The target is a GNAT family acetyltransferase from Bacillaceae.

Target sequence: MNVEKWYKGDDLQEIIQMIRETICDDDCSPYSEKQREAWAAGFLDTQGLCERLKKSSTWVVRENGRVIGLGSLYKDVVDLLYVHKYSRRRGVASLLLHKLMEEAVQQRRCLLTTEASFPAVPFFESHGFAAVAEQTKVVRGISIKNVQMCKEWHNEDDPRVKNSIKN

Starting binder sequence: MSRKEIFKEAARELKKLLKEAFDNDKIFDVRKFRNQFPSVPKKEIRALIVFFYIAFRNGEKFPSLLA

Folding the sequences together gives this model.
């Protein structure tokens, strides 16, 4: 089980299928079937997803040649973080998030933000993110709520960060 | 100036400065900003920063969002 850099030209259909299965086949989800279908429909555009991943620092986790997780960092935003439903509770999400946080440090970031689904909030909190606000997005005519979250670095060796955003 | 008017001015200025930093991939100096608007609580400034960064990312077009 390895974290690998995603490159332009890698097979996106496997990634799309993993994301859609993760969203739609979650019988414990607090989101309705209609909400999950609207959310997942946004990933049907292969070219749009490719451009989104290309603009980001994008990483995958593979097991037995199969993609079981995806994470992407776009500037100060954890943009995507998905783990295959059958691979949950095996540390895949933590591996991906740690890689994205390492990337953020290398890019001299001092704040990360994300939009977290309700089930993901405890995961992000366990990694030092704090909830900031609940928001409602309209996706394909369907209202979907999520949580805006952030994590900031307290780094005494980085003068741009001292006493700035931490609470 | 009323507290509401001060907050509106702070939000306007913050959006402008954050957009410049975001587009140019630069670190935003929140301490300097806070000193300019000392009557705005720190947690409200943080919430605006998070809101604007997420909004700037979401405002960038991806072809899939138009299908």

All structures and binding effects here are computed, not measured.

The first mutant puts E60I and F62S into the starting binder, our initial incumbent, and the predicted call is that binding is down. Binder E60 hydrogen-bonds to target Y74, while F62 rests against target E51, R52 and K55. The mutant cannot be placed reliably, so either loss could be responsible.

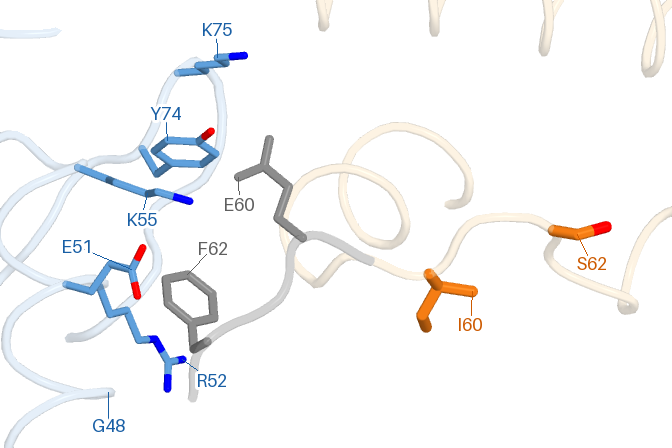
F62S and E60I on the earlier design's pose near target R52, K55 and Y74, with old side chains gray, new ones orange and target residues blue. Each close-up shows one of several predicted models, with close polar atoms joined by dashes; only those that persist from model to model count as bonds in the text.

Computed scoring of R31Q, I54L and L66G places the mutant above the incumbent. In the binder's third helix, I54 meets target E115 and Q148; leucine keeps both and adds V77, T113 and T114, perhaps because it branches farther from the backbone. In the binder's tail, G66 gains a backbone hydrogen bond to target Y82. Position 31 makes no lasting contact either way. Credit cannot be divided, and all three carry forward.

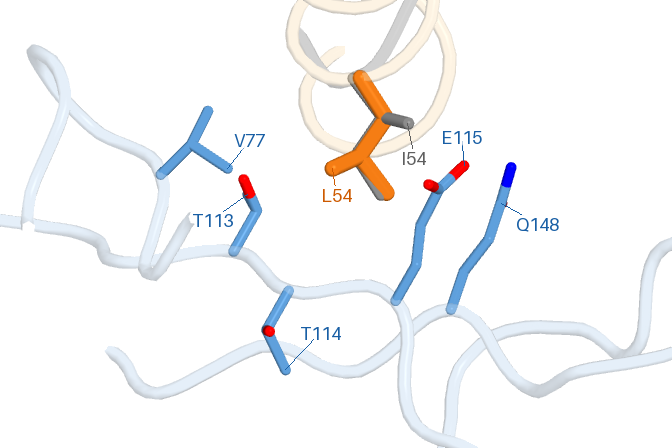
I54L among target V77, T113, T114, E115 and Q148.

Relative to the incumbent, A47G makes a poorer predicted binder. Both residues only graze target V132, so the contacts explain little. Glycine's flexibility may destabilize the third helix.

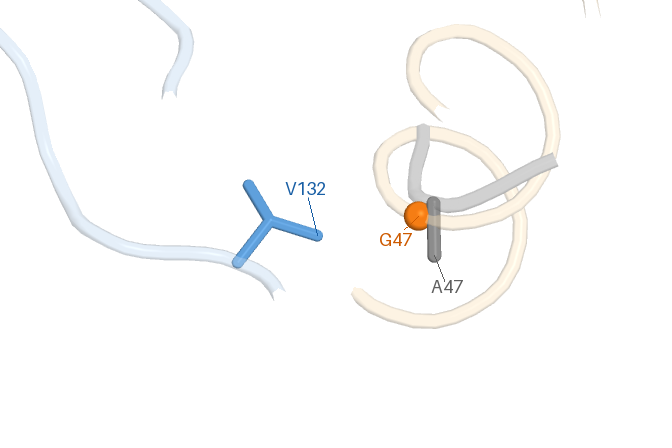
A47G beside target V132.

The predicted affinity conferred by L54F and L65F trails the incumbent's by a wide margin. Binder L54 fills the site around target T113, and L65 lies against target W39 and F43. Phenylalanine may be too bulky at either position, but no trustworthy pose emerges to show which.

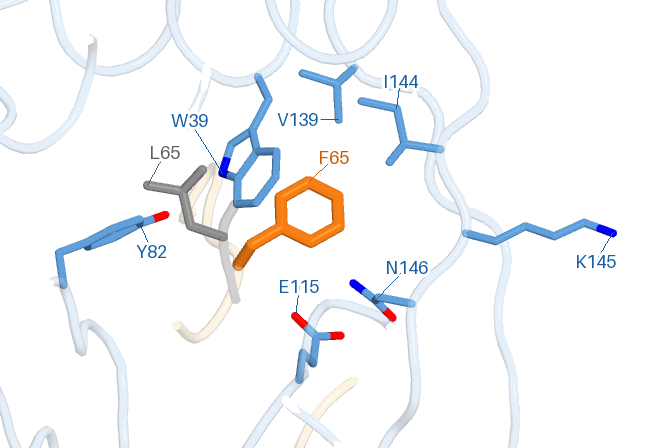
L65F near target W39, Y82, V139 and I144.

According to the prediction, the F22D, F62Y, S64H and L65E mutant binds far worse than the incumbent. Binder F22 lies on target Y74 and K75, F62 on R52 and Y74, and L65 on W39 and F43, while S64 hydrogen-bonds to K137. The new pose is uncertain, but two hydrophobic side chains have become charged, and burying charge is usually costly.

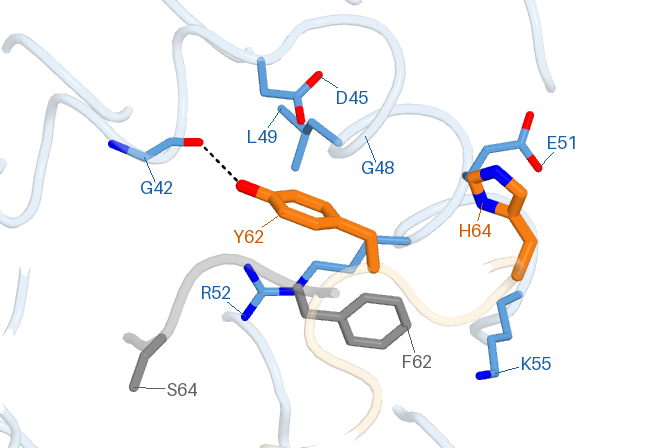
F62Y and S64H near target G42, E51, R52 and K55.

For R46E, E60R, L65V and A67S, the predicted call is that binding is sharply down, with no dependable pose. Binder R46 forms a salt bridge with target E152, which glutamate would probably repel. The mutant also replaces the hydrogen-bond partner of target Y74 and alters two tail residues that touch target W39, F43, L81 and F124. Any of these could contribute.

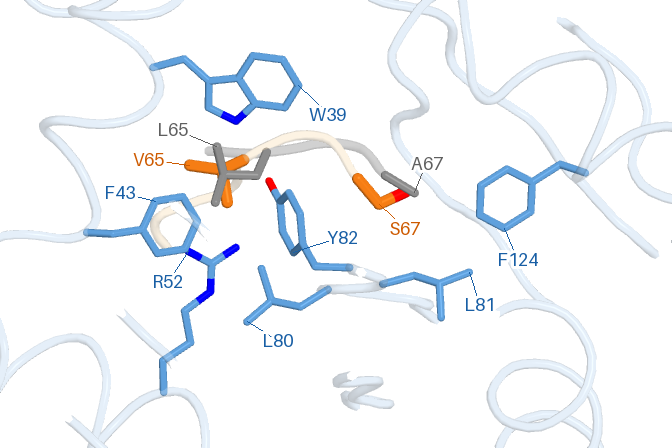
L65V and A67S near target W39, F43, L81 and F124.

Computed scoring of G66F places it below the incumbent. Phenylalanine lies against target W39 and Y82, but glycine's backbone hydrogen bond to Y82 disappears. Since the starting leucine also lacked that bond, a large side chain here may hinder the tail's approach.

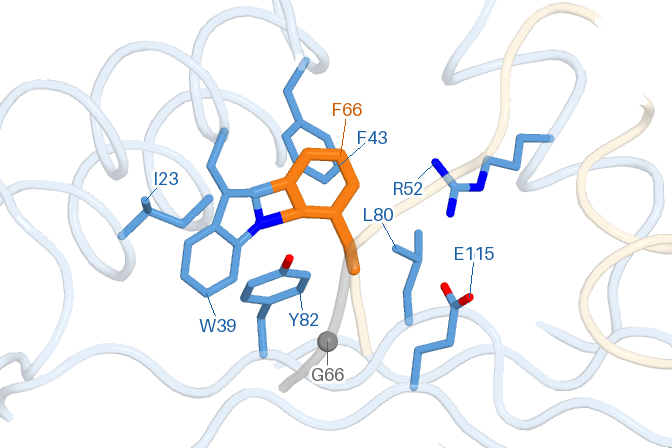
G66F near target W39, F43 and Y82.

Relative to the incumbent, E60L makes a poorer predicted binder. Leucine still touches target Y74 but cannot hydrogen-bond to it. This single mutation suggests that glutamate's polar end matters, and that E60I contributed to the first mutant's decline.

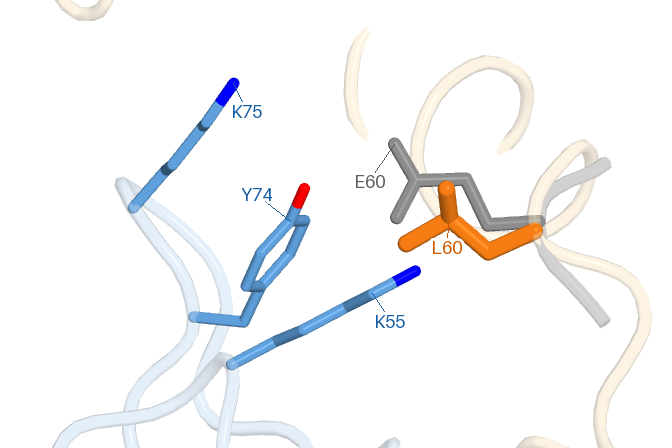
E60L beside target K55, Y74 and K75.

The predicted affinity conferred by K61L and F62G exceeds the incumbent's, and both are kept. Binder F62 gives up target R52 and Y74, while position 61, previously without a stable contact, now nestles against K55 and Y74. Leucine suits an aromatic ring and the nonpolar stem of a lysine, so it plausibly takes over the phenylalanine's job. Binder S64 also gains a hydrogen bond to target R52, though R57 and N58 lose polar links to target E115.

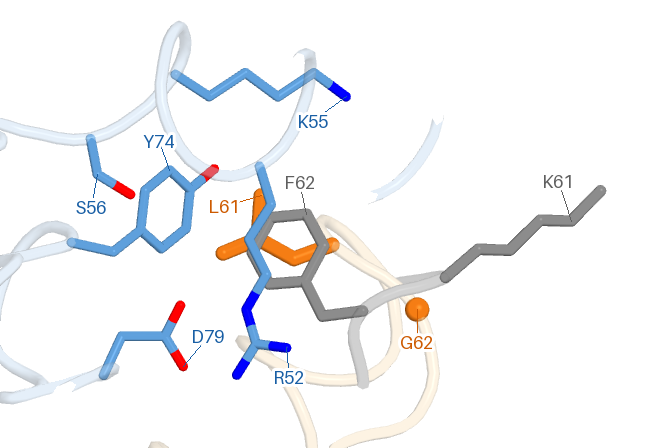
K61L and F62G near target R52, K55 and Y74.

According to the prediction, the D25L, R57M and E60R mutant binds far worse than the incumbent. Each mutation removes a salt bridge: binder D25 with target R109, R57 with D79, and E60 with K75. Lost charge pairing is a likely cause, though the mutant has no reliable pose to confirm it.

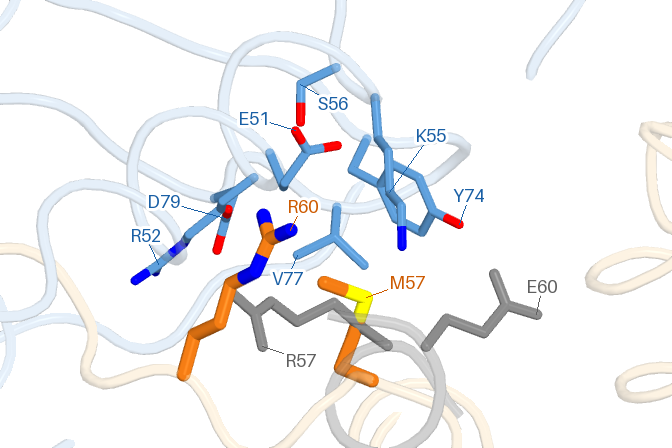
E60R and R57M on the earlier design's pose, near target R52, Y74 and D79.

For Y53G and L54H, the predicted call is that binding is steeply down. Glycine abandons the tyrosine's contacts with target D76 and L111. Histidine hydrogen-bonds to target E115 and Q135 but gives up leucine's broad packing, and binder R46 and V50 lose hold of target C150. New hydrogen bonds apparently cannot repay the lost packing, and glycine may also weaken the helix.

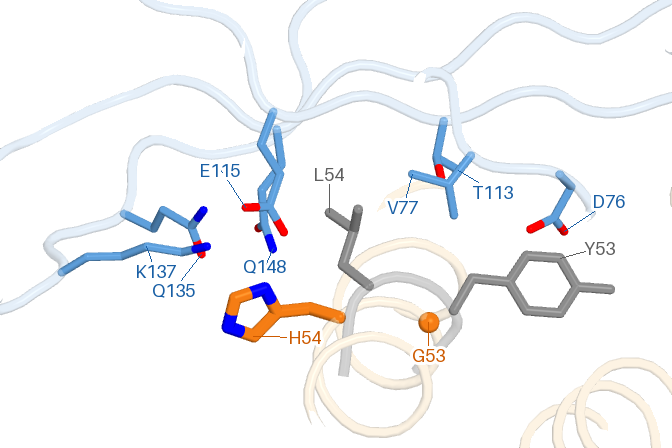
Y53G and L54H near target D76, V77, E115 and Q135.

Computed scoring of F28L, V30K, R46D and E60K places the mutant far below the incumbent, without a credible pose. Binder F28 and V30 only brush target C110 and E152. The likelier culprits are the charge reversals, which would set D46 against target E152 and K60 against target K75.

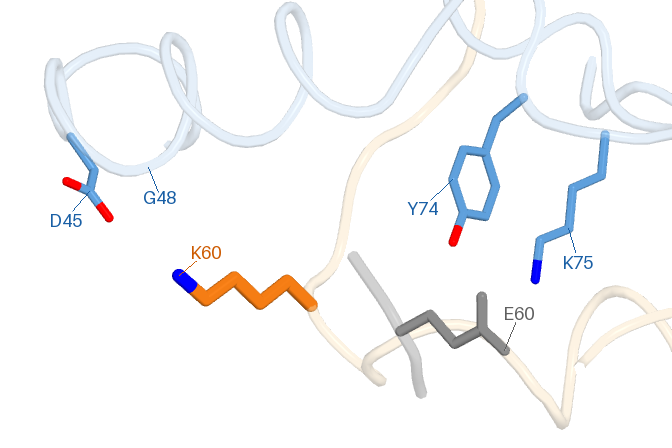
E60K on the earlier design's pose, near target Y74 and K75.

Relative to the incumbent, L65M makes a roughly equivalent predicted binder. Methionine keeps target W39, trades K137 and V139 for I144, and touches N146 without leucine's backbone hydrogen bond. This patch seems to accept another flexible hydrophobic side chain. L65 stays.

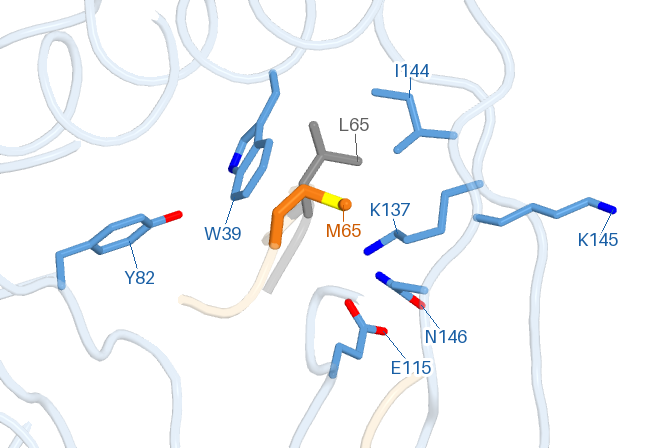
L65M near target W39, K137, I144 and N146.

The predicted affinity conferred by I49V about equals the incumbent's. Both residues touch target L111, so isoleucine's extra carbon appears dispensable. The incumbent is unchanged.

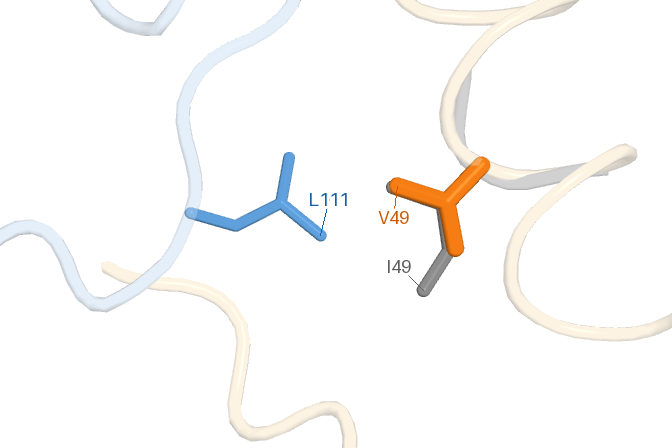
I49V beside target L111.

According to the prediction, the R3D, F28I, N35D and S64E mutant binds better than the incumbent, and all four carry forward. Binder E64 forms a salt bridge with target R140 and touches G42, while losing serine's backbone hydrogen bond to K137. Binder I28 and V30 settle against target L111 as I49 and Y53 leave it. D3 and D35 make no persistent contact. The new charge pair is an appealing explanation, but it is not tested alone.

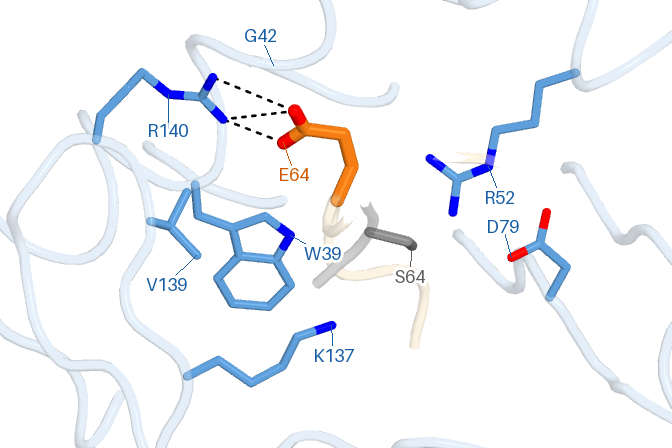
S64E near target G42, R52, K137 and R140.

For Y53V, the predicted call is that binding is up, and valine is adopted. Tyrosine lies against target D76 and V77 and hydrogen-bonds to the D76 backbone; valine merely skims those residues and T113. Local contacts therefore do not explain the gain. Removing the ring may let the binder settle differently: E60, L65 and G66 gain backbone hydrogen bonds to target K55, R52 and Y82, although other hydrogen bonds disappear.

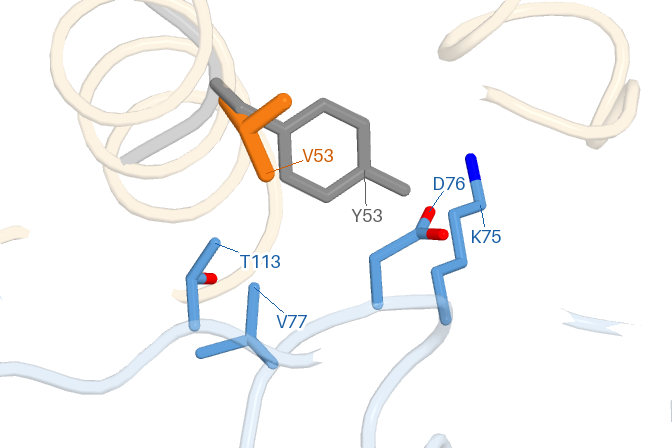
Y53V near target D76, V77 and T113.

Computed scoring of L65I and G66A places the mutant about level with the incumbent, which stays. Isoleucine retains target W39, V139 and I144 and takes over the backbone hydrogen bond to Y82. Alanine touches target D79 and pairs backbone to backbone with L81, while binder A67 loses a similar bond to D79. The tail seems to swap one set of contacts for a comparable one.

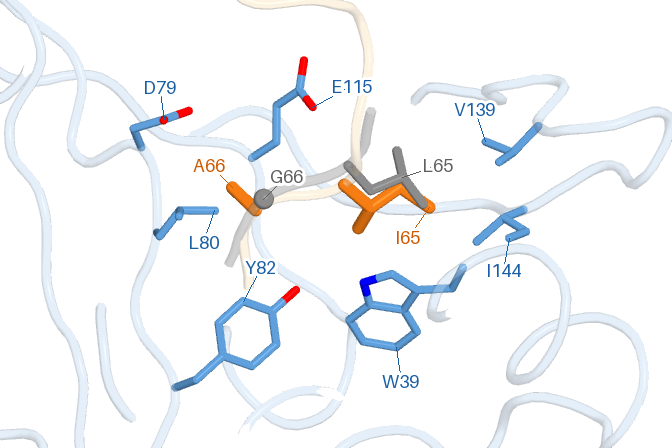
L65I and G66A near target W39, D79, Y82 and V139.

Relative to the incumbent, D25E, V30T, V53I and E60L make a poorer predicted binder. Binder E25 keeps the salt bridge to target R109 and adds one to K75, T30 hydrogen-bonds to target E152, and I53 packs against target T113. L60, however, forfeits the hydrogen bonds to target Y74 and K55 and glutamate's salt bridge to K75. E60L is the leading suspect, since it lowers predicted binding on its own.

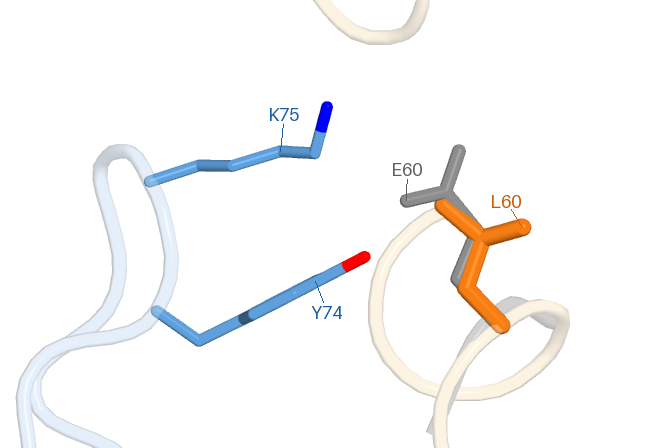
E60L beside target Y74 and K75.

The best design overall is the incumbent produced by Y53V. It carries R3D, F28I, R31Q, N35D, Y53V, I54L, K61L, F62G, S64E and L66G, and is predicted to bind far better than the start, with a confidently modelled interface.

Final binder sequence: MSDKEIFKEAARELKKLLKEAFDNDKIIDVQKFRDQFPSVPKKEIRALIVFFVLAFRNGELGPELGA

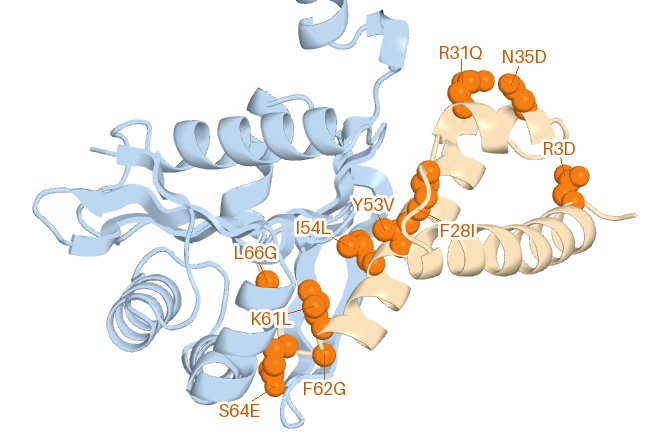
The final complex, with the target pale blue, the binder pale orange and side chains that differ from the start as orange spheres.

The predictions favor a binder whose third helix lays medium-sized aliphatic side chains on the target's strands: V50 on T113, V132 and C150, L54 between V77 and Q148, and valine rather than tyrosine at 53. Binder F22 and L61 cover target Y74. Around these sit complementary charges: binder D25 with target R109, R34 and R46 with E152, R57 with D79, and E64 with R140. Glutamate at 60, bonding to target Y74 and K75, has the most direct support. In the tail, the predictions favor leucine or a similar side chain at 65 against target W39, and a small residue at 66 that permits backbone hydrogen bonding.

They disfavor leucine at 60, phenylalanine at 66 and glycine at 47. On the weaker evidence of combined mutations, they also disfavor charge reversals at 46 and 60, rings at 54, and acidic residues at 22 or 65.